A lysine on a strand of the bacterial addiction module toxin RelE anchored the site addressed by this nanobody, with arginines nearby and a helix presenting both polar and hydrophobic side chains. All structures were computer models, and all effects on binding were predicted from them rather than measured.

Target: MGRSNQKHNDAGKSLKEWNRIVKQAVWSLPQDILQDFPRAKILNGERARFTIKGNSYRLVAKINFRDQVVEVRVVGTHAEYDRIDALTI

Starting nanobody: QLQLVESGGGLVQAGGSMRLSCAASGSISNYQMGWHRQAPGKQRELVAAILNGDAGYDDSVKGRFTISRDNTKNTVYLQMNSLKVEDTAVYYCARDNIGSPEYPYWGQGTQVTVSS

A model of the two together, with the target as the first chain:
């Protein structure tokens, strides 16, 4: 699993738990993510936004369902997330 | 401009069942829909979300609540079974926008009160 620059150390435990769940998951379609992460927002056919450490952080991932690869595109606070384009980052 | 109107709330005894409806003024096809709830003095919390045929549930309601939708009626449902007093809350229907922004369209809410 690839991760972008991690600058929010207080999220480390929550990111580790997120990663553990993702590694165990088998998702065929984007909406399958909701089974494991009901608070996730499905952005399109290959991207989802997750919440980390309660509501403190947002994580955007790009998912290759065929290859079962999850690529972290960004992790940021709510305010940082509001300034990005989650569909293209 | 999208309007969401919740209905079906009311008073119910613990152990009972209730079905909430959320009528949308526009299409809900291919949108992520959700039910949230807010108890007095507490933060609003997600209860259930659905996208196409897949649903996710908060652990507190898993096995008791079922979210569903009828795209031809632009309506989302929440079937609530085995209700507990702690399920008492205002229930809100939401449609998430694809991409950013973070805030979905919300309905006005419908009160569910579970008496012991």
């Amino acid at each position: 699993m690839g991760r972008s620059n991690q600058k929010h150390n207080d999220a480390g435990k929550s990111l580790k738990e997120w990663n553990r769940i993702v590694k165990q998951a088998v998702w065929s379609l984007p909406q399958d993510i909701l089974q494991d992460f009901p608070r996730a927002k499905i952005l399109n056919g290959e991207r989802a936004r997750f919440t980390i450490k309660g509501n403190s952080y947002r994580l955007v991932a790009k998912i290759n369902f065929r290859d079962q690869v999850v690529e972290v595109r960004v992790v940021g606070t709510h305010a940082e997330y509001d300034r990005i384009d989650a569909l293209t980052i | 401009q999208l309007q969401l109107v919740e209905s079906g709330g009311g008073l119910v005894q613990a152990g009972g069942s209730m079905r909430l409806s959320c009528a949308a003024s526009g299409s809900i096809s291919n949108y992520q829909m959700g039910w949230h709830r807010q108890a007095p003095g507490k933060q609003r919390e997600l209860v259930a979300a659905i996208l196409n045929g897949d649903a996710g549930y908060d652990d507190s309601v898993k096995g008791r609540f079922t979210i569903s939708r009828d795209n031809t009626k632009n309506t989302v449902y929440l079937q609530m079974n085995s209700l507990k007093v702690e399920d008492t809350a205002v229930y809100y229907c939401a449609r998430d926008n694809i991409g950013s922004p973070e805030y979905p369209y919300w309905g006005q809410g419908t009160q569910v009160t579970v008496s012991s």

Numbering is sequential along each chain and follows no antibody scheme. Initially, the binder's CDR3 met that lysine, Lys41, and formed salt bridges with target Arg49 and Arg58. CDR1 hydrogen-bonded to the backbone on either side of the lysine, CDR2 lay against the helix at target Gln31, and framework Leu46 covered the target's loop residues Pro38 and Arg39. Each candidate was built on the incumbent, the best design up to that point.

In the computational screen, Asp54Glu+Asp96Leu was predicted to weaken binding. Binder Asp54 in CDR2 had hydrogen-bonded to the backbone of target Asp32, close to that residue's negative charge, while Asp96 in CDR3 had rested against target Lys41. Glutamate kept the like-charge pairing, and leucine removed an acid beside the lysine. Either could have hurt, but the candidate could not be placed reliably.

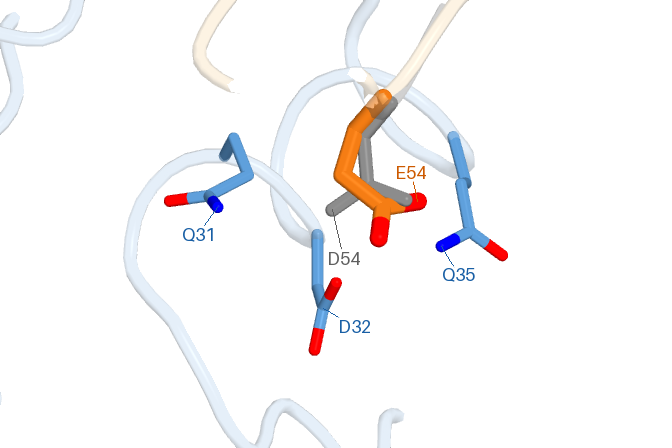
Asp54Glu overlaid on the incumbent's pose near target Gln31, Asp32 and Gln35, with the old side chain gray, the new one orange and target residues blue. Only one of the repeated predictions is pictured each time, with dashes for its possible hydrogen bonds; the discussion ignores those that don't recur across predictions.

As a result of Asp54Gly+Asp96Ser, predicted affinity fell. Glycine removed the acid beside target Asp32, while serine gave up the charge that complemented target Lys41. The second change may have outweighed any relief from the first, although no dependable pose emerged to show it.

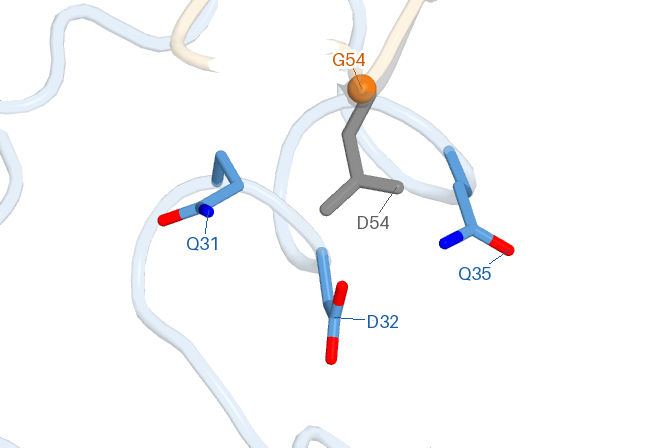
Asp54Gly on the incumbent's pose, beside target Gln31, Asp32 and Gln35.

Leu51Ile+Glu102Asp was expected to weaken binding. Leu51 in CDR2 had nestled against target Gln31 and Ile42, and Glu102 in CDR3 had paired with target Arg49 and Arg58 while contacting Tyr81. Both mutations kept the chemistry and altered the shape: isoleucine branches closer to the backbone, and aspartate is one carbon shorter. Their new contacts were uncertain.

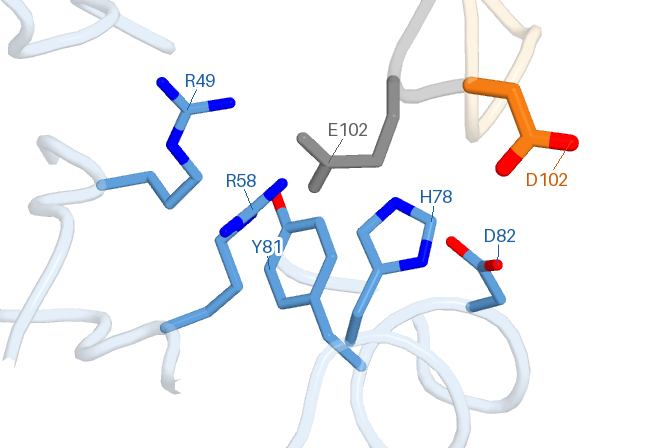
Glu102Asp on the incumbent's pose, with target Arg49, Arg58 and Tyr81.

In the model, Asp96Glu+Asn97Gln made the binder less sticky toward RelE. Both CDR3 residues had engaged target Lys41, Asn97 through a backbone hydrogen bond. Lengthening two neighbours at once may have disturbed the loop's fit around the lysine, though the resulting complex was too uncertain to inspect.

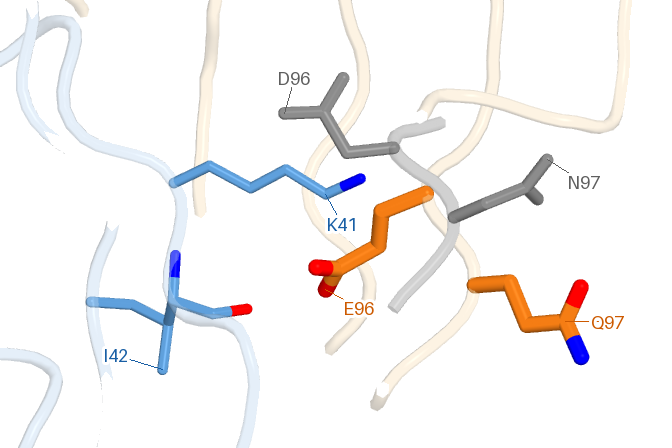
Asp96Glu+Asn97Gln with target Lys41 and Ile42.

The prediction for Leu51Arg+Glu102Asp placed it below the incumbent. Arginine put a long, charged side chain where leucine had covered target Ile42 and Gln31, and the acid facing the target arginines was again shortened. With no trustworthy pose, the two effects could not be separated.

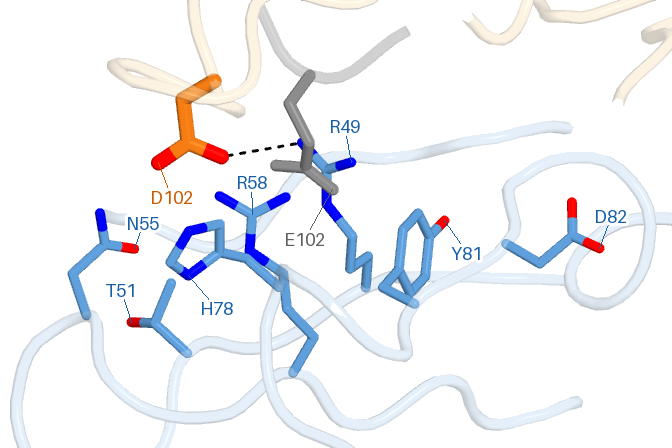
Glu102Asp among target residues including Arg49, Arg58 and His78.

Engineered into the incumbent, Asp54Asn+Ile98Leu tightened predicted binding. Binder Asn54 stayed against target Gln31 and hydrogen-bonded to Asp32, now without a like charge beside it. In CDR3, Leu98 grazed target Ile42 and Leu43, where isoleucine had grazed only Leu43. Relief of repulsion was a plausible explanation, though the leucine may also have contributed. Both mutations were carried forward in the new incumbent.

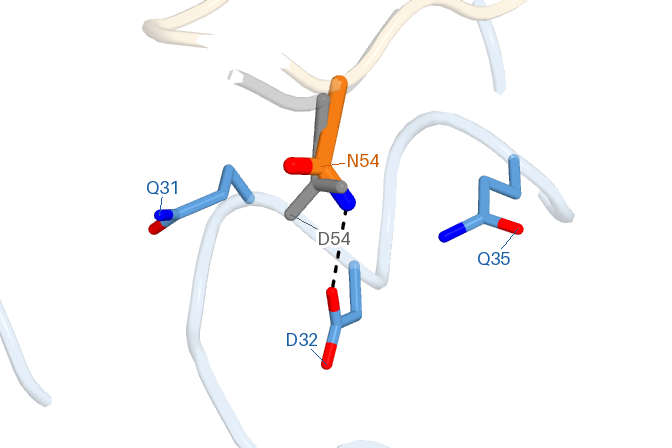
Asp54Asn beside target Gln31, Asp32 and Gln35.

On screening, Ile50Leu+Gly56Met was predicted to weaken binding greatly. Both CDR2 positions had made only glancing contact with target Leu34, and Gly56 also with Pro38. Light contact need not mean spare room: methionine may have crowded this surface, or the loop may have needed glycine's flexibility. The model settled on no clear arrangement.

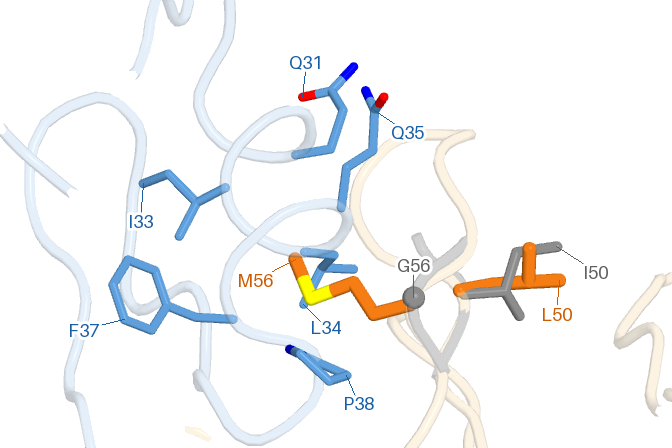
Ile50Leu+Gly56Met on the incumbent's pose, near target Leu34, Phe37 and Pro38.

With Ser29Ile+Asn97Asp, computed affinity dropped. Ser29 in CDR1 had no consistent partner on the target, and binder Asn97 only brushed target Lys41 in this incumbent. The candidate's placement was unreliable, and those sparse contacts did not explain the loss.

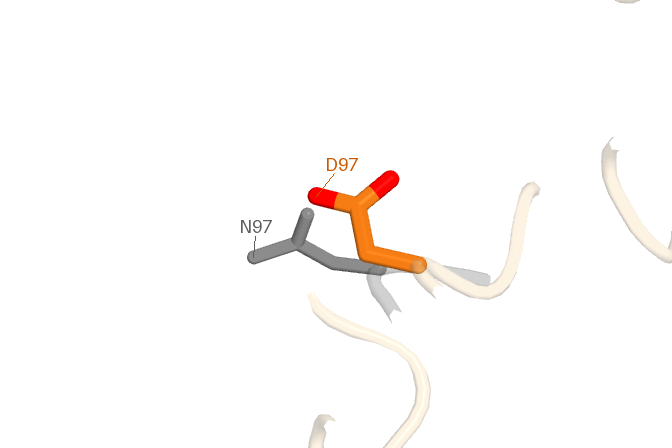
Asn97Asp, with no target residue near enough to be drawn.

Asn54Gly+Asp96Ser was expected to impair binding severely. In the incumbent, Asp96 formed a salt bridge with target Lys41, and Asn54 a hydrogen bond with target Asp32. Serine cannot supply the charge and glycine has no side chain, so two polar contacts were at risk together. No credible pose showed what replaced them.

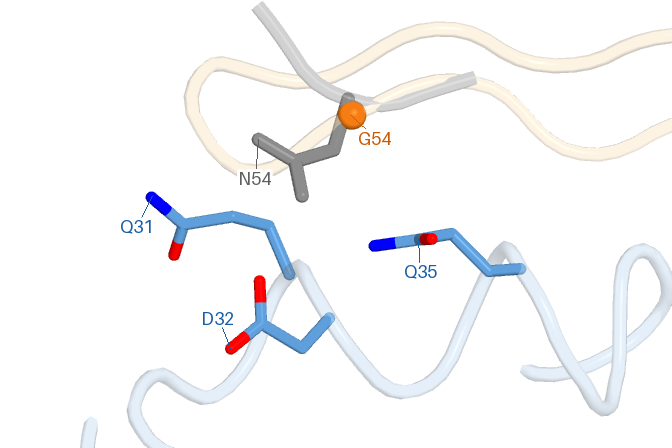
Asn54Gly on the incumbent's pose, near target Gln31, Asp32 and Gln35.

As modelled, Gly56Leu+Asp96Val left the binder far less sticky. Leucine added bulk beside target Leu34 and Pro38, and valine put a hydrocarbon in place of the acid paired with target Lys41. Crowding and a lost salt bridge were both reasonable suspects, but the new geometry remained unresolved.

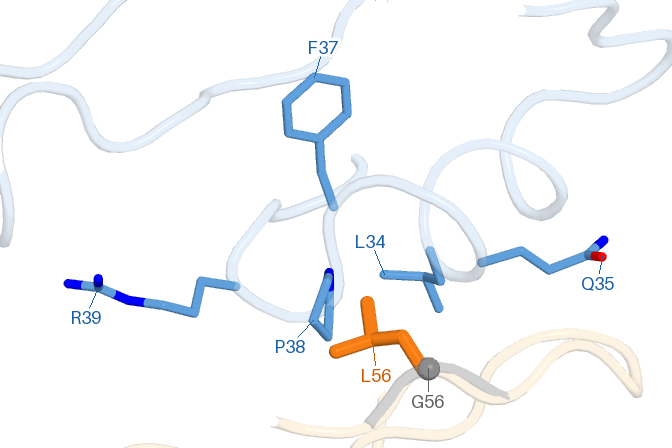
Gly56Leu on the incumbent's pose, near target Leu34, Pro38 and Arg39.

Gln32Leu+Pro101Trp ranked far below the incumbent in predicted binding. Gln32 in CDR1 had hydrogen-bonded to the backbone of target Ala40 and Ile42, which a leucine side chain cannot do. Pro101 in CDR3 had leaned on target Tyr81 and made a backbone hydrogen bond to Arg49; tryptophan is much larger and restrains a loop less. Either change could account for the result, and neither side chain was placed with confidence.

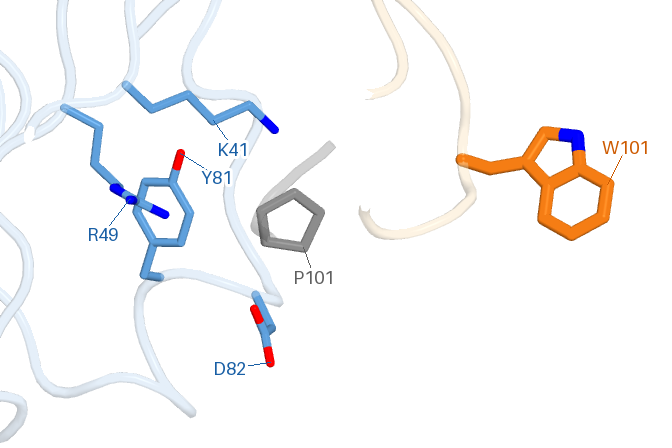
Pro101Trp on the incumbent's pose, with target Lys41, Arg49, Tyr81 and Asp82.

Introduced into the incumbent, Asn52Thr+Glu102Ser roughly preserved predicted binding. Thr52 in CDR2 turned a faint contact with target Gln31 into a hydrogen bond. Ser102 gave up the salt bridge to target Arg58 and merely skimmed Lys41, and binder Asp96 lost its bridge to that lysine too. The new bond may have offset these losses, or the bridges may have been worth less than they appeared. The incumbent was retained.

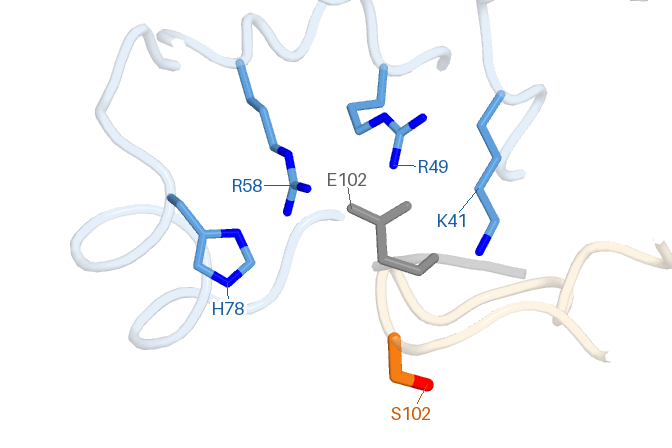
Glu102Ser with target Lys41, Arg49, Arg58 and His78.

In the screen, Ala55Leu+Glu102Asp was predicted to bind much more weakly. Ala55 in CDR2 had lightly touched target Leu34 and Gln35, where leucine may have been too large, and aspartate may have fallen short of target Arg58. The pose was uncertain, and since serine had been tolerated at binder position 102, a lost bridge alone seemed an incomplete explanation.

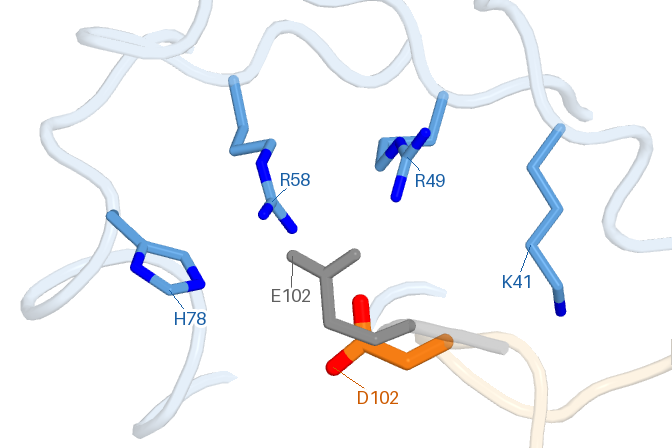
Glu102Asp with target Lys41, Arg49, Arg58 and His78.

Following Ala49Val+Glu102Leu, predicted affinity fell sharply. Valine enlarged a CDR2 residue that had just reached target Leu34 and Pro38, while leucine put a greasy side chain in place of the partner of target Arg58. Unlike serine, leucine offers no hydrogen bonds to such polar surroundings, though no reliable complex was available to apportion the loss.

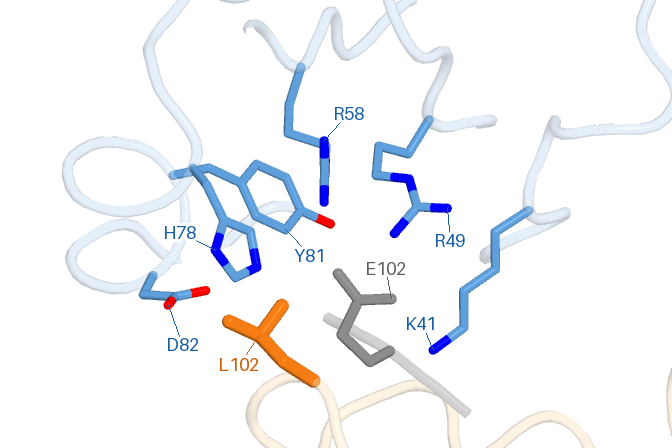
Glu102Leu on the incumbent's pose, near target Arg49, Arg58 and Tyr81.

Asn54Asp+Asp96Ser was expected to weaken binding substantially. It restored the binder's negative charge beside target Asp32 and removed the one paired with target Lys41. Both changes looked electrostatically unfavorable, an inference from the incumbent's contacts, since the candidate's own could not be established.

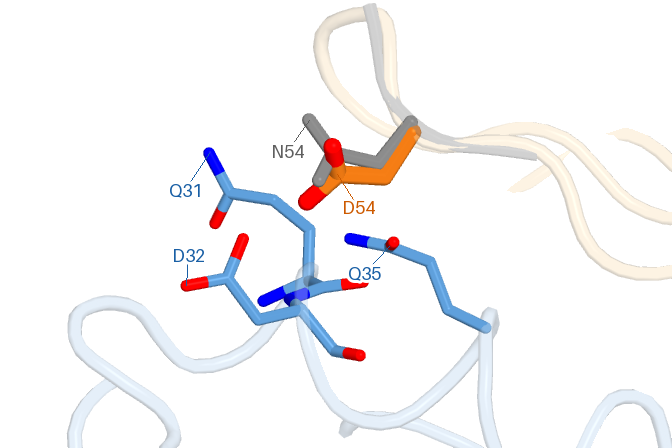
Asn54Asp on the incumbent's pose, beside target Gln31, Asp32 and Gln35.

Leu51Thr+Gly56Tyr rendered the modelled binder much less sticky. Threonine offered less hydrophobic surface to target Ile42 and Gln31, and tyrosine introduced a ring beside target Leu34 and Pro38. No convincing pose resulted. Like methionine and leucine before it, a large residue at binder position 56 accompanied a large loss, each time alongside another mutation.

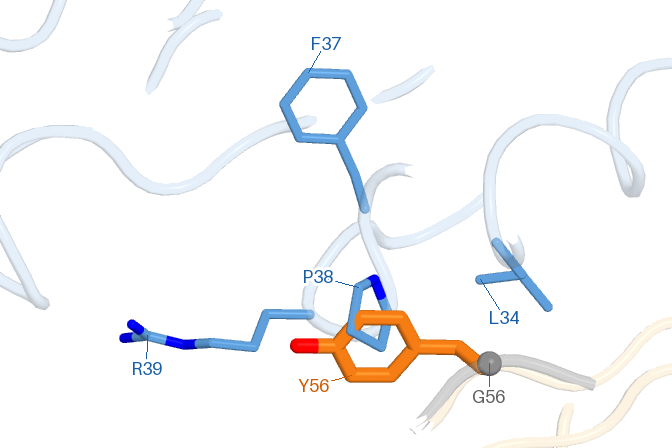
Gly56Tyr on the incumbent's pose, near target Leu34, Phe37, Pro38 and Arg39.

The calculation put Asn97Tyr+Leu98Ile below the incumbent. Binder Tyr97 made a backbone hydrogen bond to target Lys41, which asparagine had only brushed, but such a bond does not require the ring. Ile98 kept a light touch on target Leu43 and lost the one on Ile42. This fitted a preference for leucine at position 98, although a cost from tyrosine was equally possible.

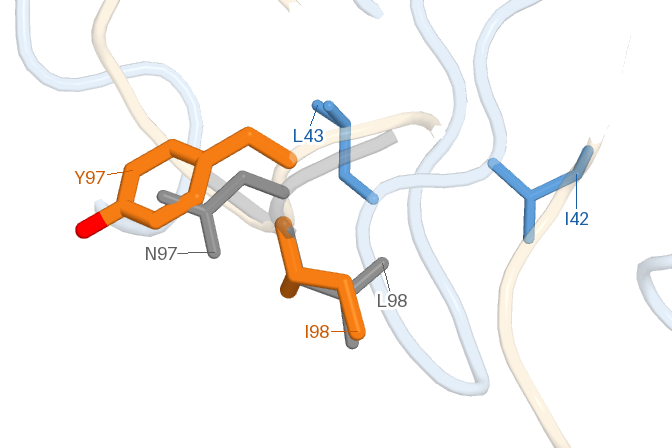
Asn97Tyr+Leu98Ile beside target Ile42 and Leu43.

Built into the incumbent, Ile50Val+Tyr57Lys greatly loosened predicted binding. In CDR2, Ile50 had scarcely contacted target Leu34, and Tyr57 had scarcely contacted Pro38. Those contacts did not explain so large a loss, and the new ones were indeterminate. The two residues may have helped support the binder's own shape.

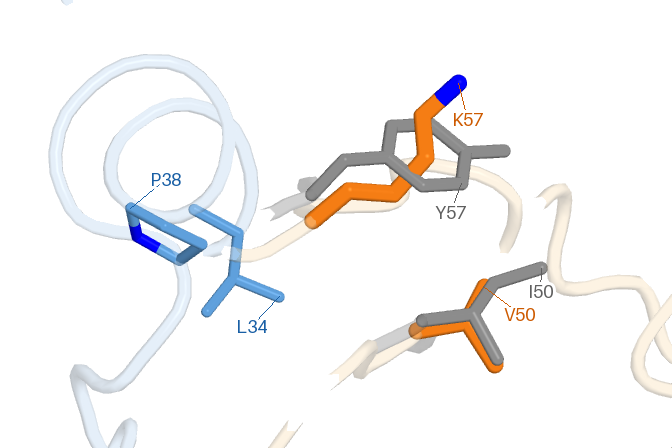
Ile50Val+Tyr57Lys with target Leu34 and Pro38.

In the computational screen, Asn54Gly+Asn97Asp was predicted to strengthen binding greatly. Gly54 gave up the hydrogen bond to target Asp32 and sat lightly against Gln31 and Leu34. Asp97 made a backbone hydrogen bond to target Lys41, and elsewhere binder Asp58 gained a salt bridge with target Arg39. Glycine may have let CDR2 settle differently while the added acid complemented the lysine. Each mutation had appeared in losing candidates with other partners, so the credit belonged to the pair, and both were kept.

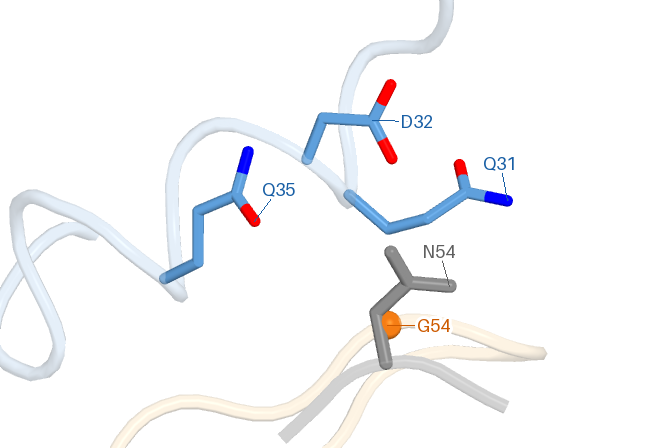
Asn54Gly beside target Gln31, Asp32 and Gln35.

That candidate was the best overall, differing from the start by Asp54Gly+Asn97Asp+Ile98Leu. It ranked far above the start in predicted binding, and its interface was modelled with moderate confidence.

Final nanobody: QLQLVESGGGLVQAGGSMRLSCAASGSISNYQMGWHRQAPGKQRELVAAILNGGAGYDDSVKGRFTISRDNTKNTVYLQMNSLKVEDTAVYYCARDDLGSPEYPYWGQGTQVTVSS

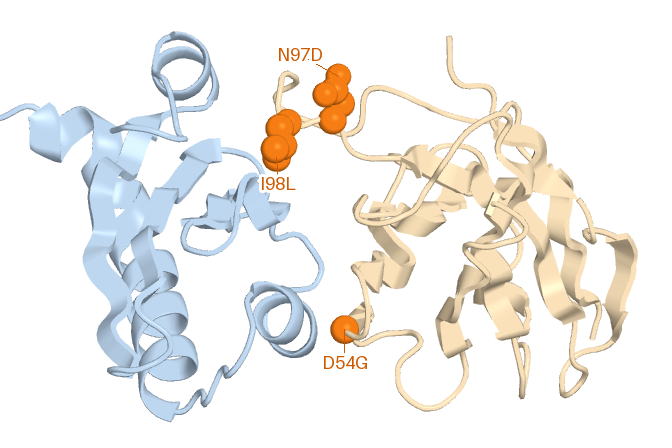
The final complex, with RelE pale blue, the nanobody pale orange and the side chains that differ from the start as orange spheres.

The predictions favored an acidic CDR3 against the target's basic strands. Binder Asp96 paired with target Lys41, Asp97 and Ser100 added backbone hydrogen bonds to it, and Leu98 covered target Leu43. Every candidate that replaced Asp96 fared worse, though none changed it alone. Binder Glu102 bridged target Arg49 and Arg58; serine was tolerated there alongside Asn52Thr, whereas aspartate and leucine appeared only in losing pairs.

Elsewhere, the favored binder offered Gln32 to the backbone of target Ala40 and Ile42, and an acid at position 58 to target Arg39. Its hydrophobic contacts came from Leu46 on target Pro38 and Arg39, small Ala49 on target Leu34, and Leu51 on target Gln31 and Ile42. At binder position 54, the better designs carried a neutral residue, asparagine or glycine, with Asp96 intact. Within the limits of paired mutations, the predictions favored keeping these contacts and avoiding an acid beside target Asp32, added bulk at binder positions 49, 55 and 56, and hydrophobic replacements for binder Gln32, Asp96 or Glu102.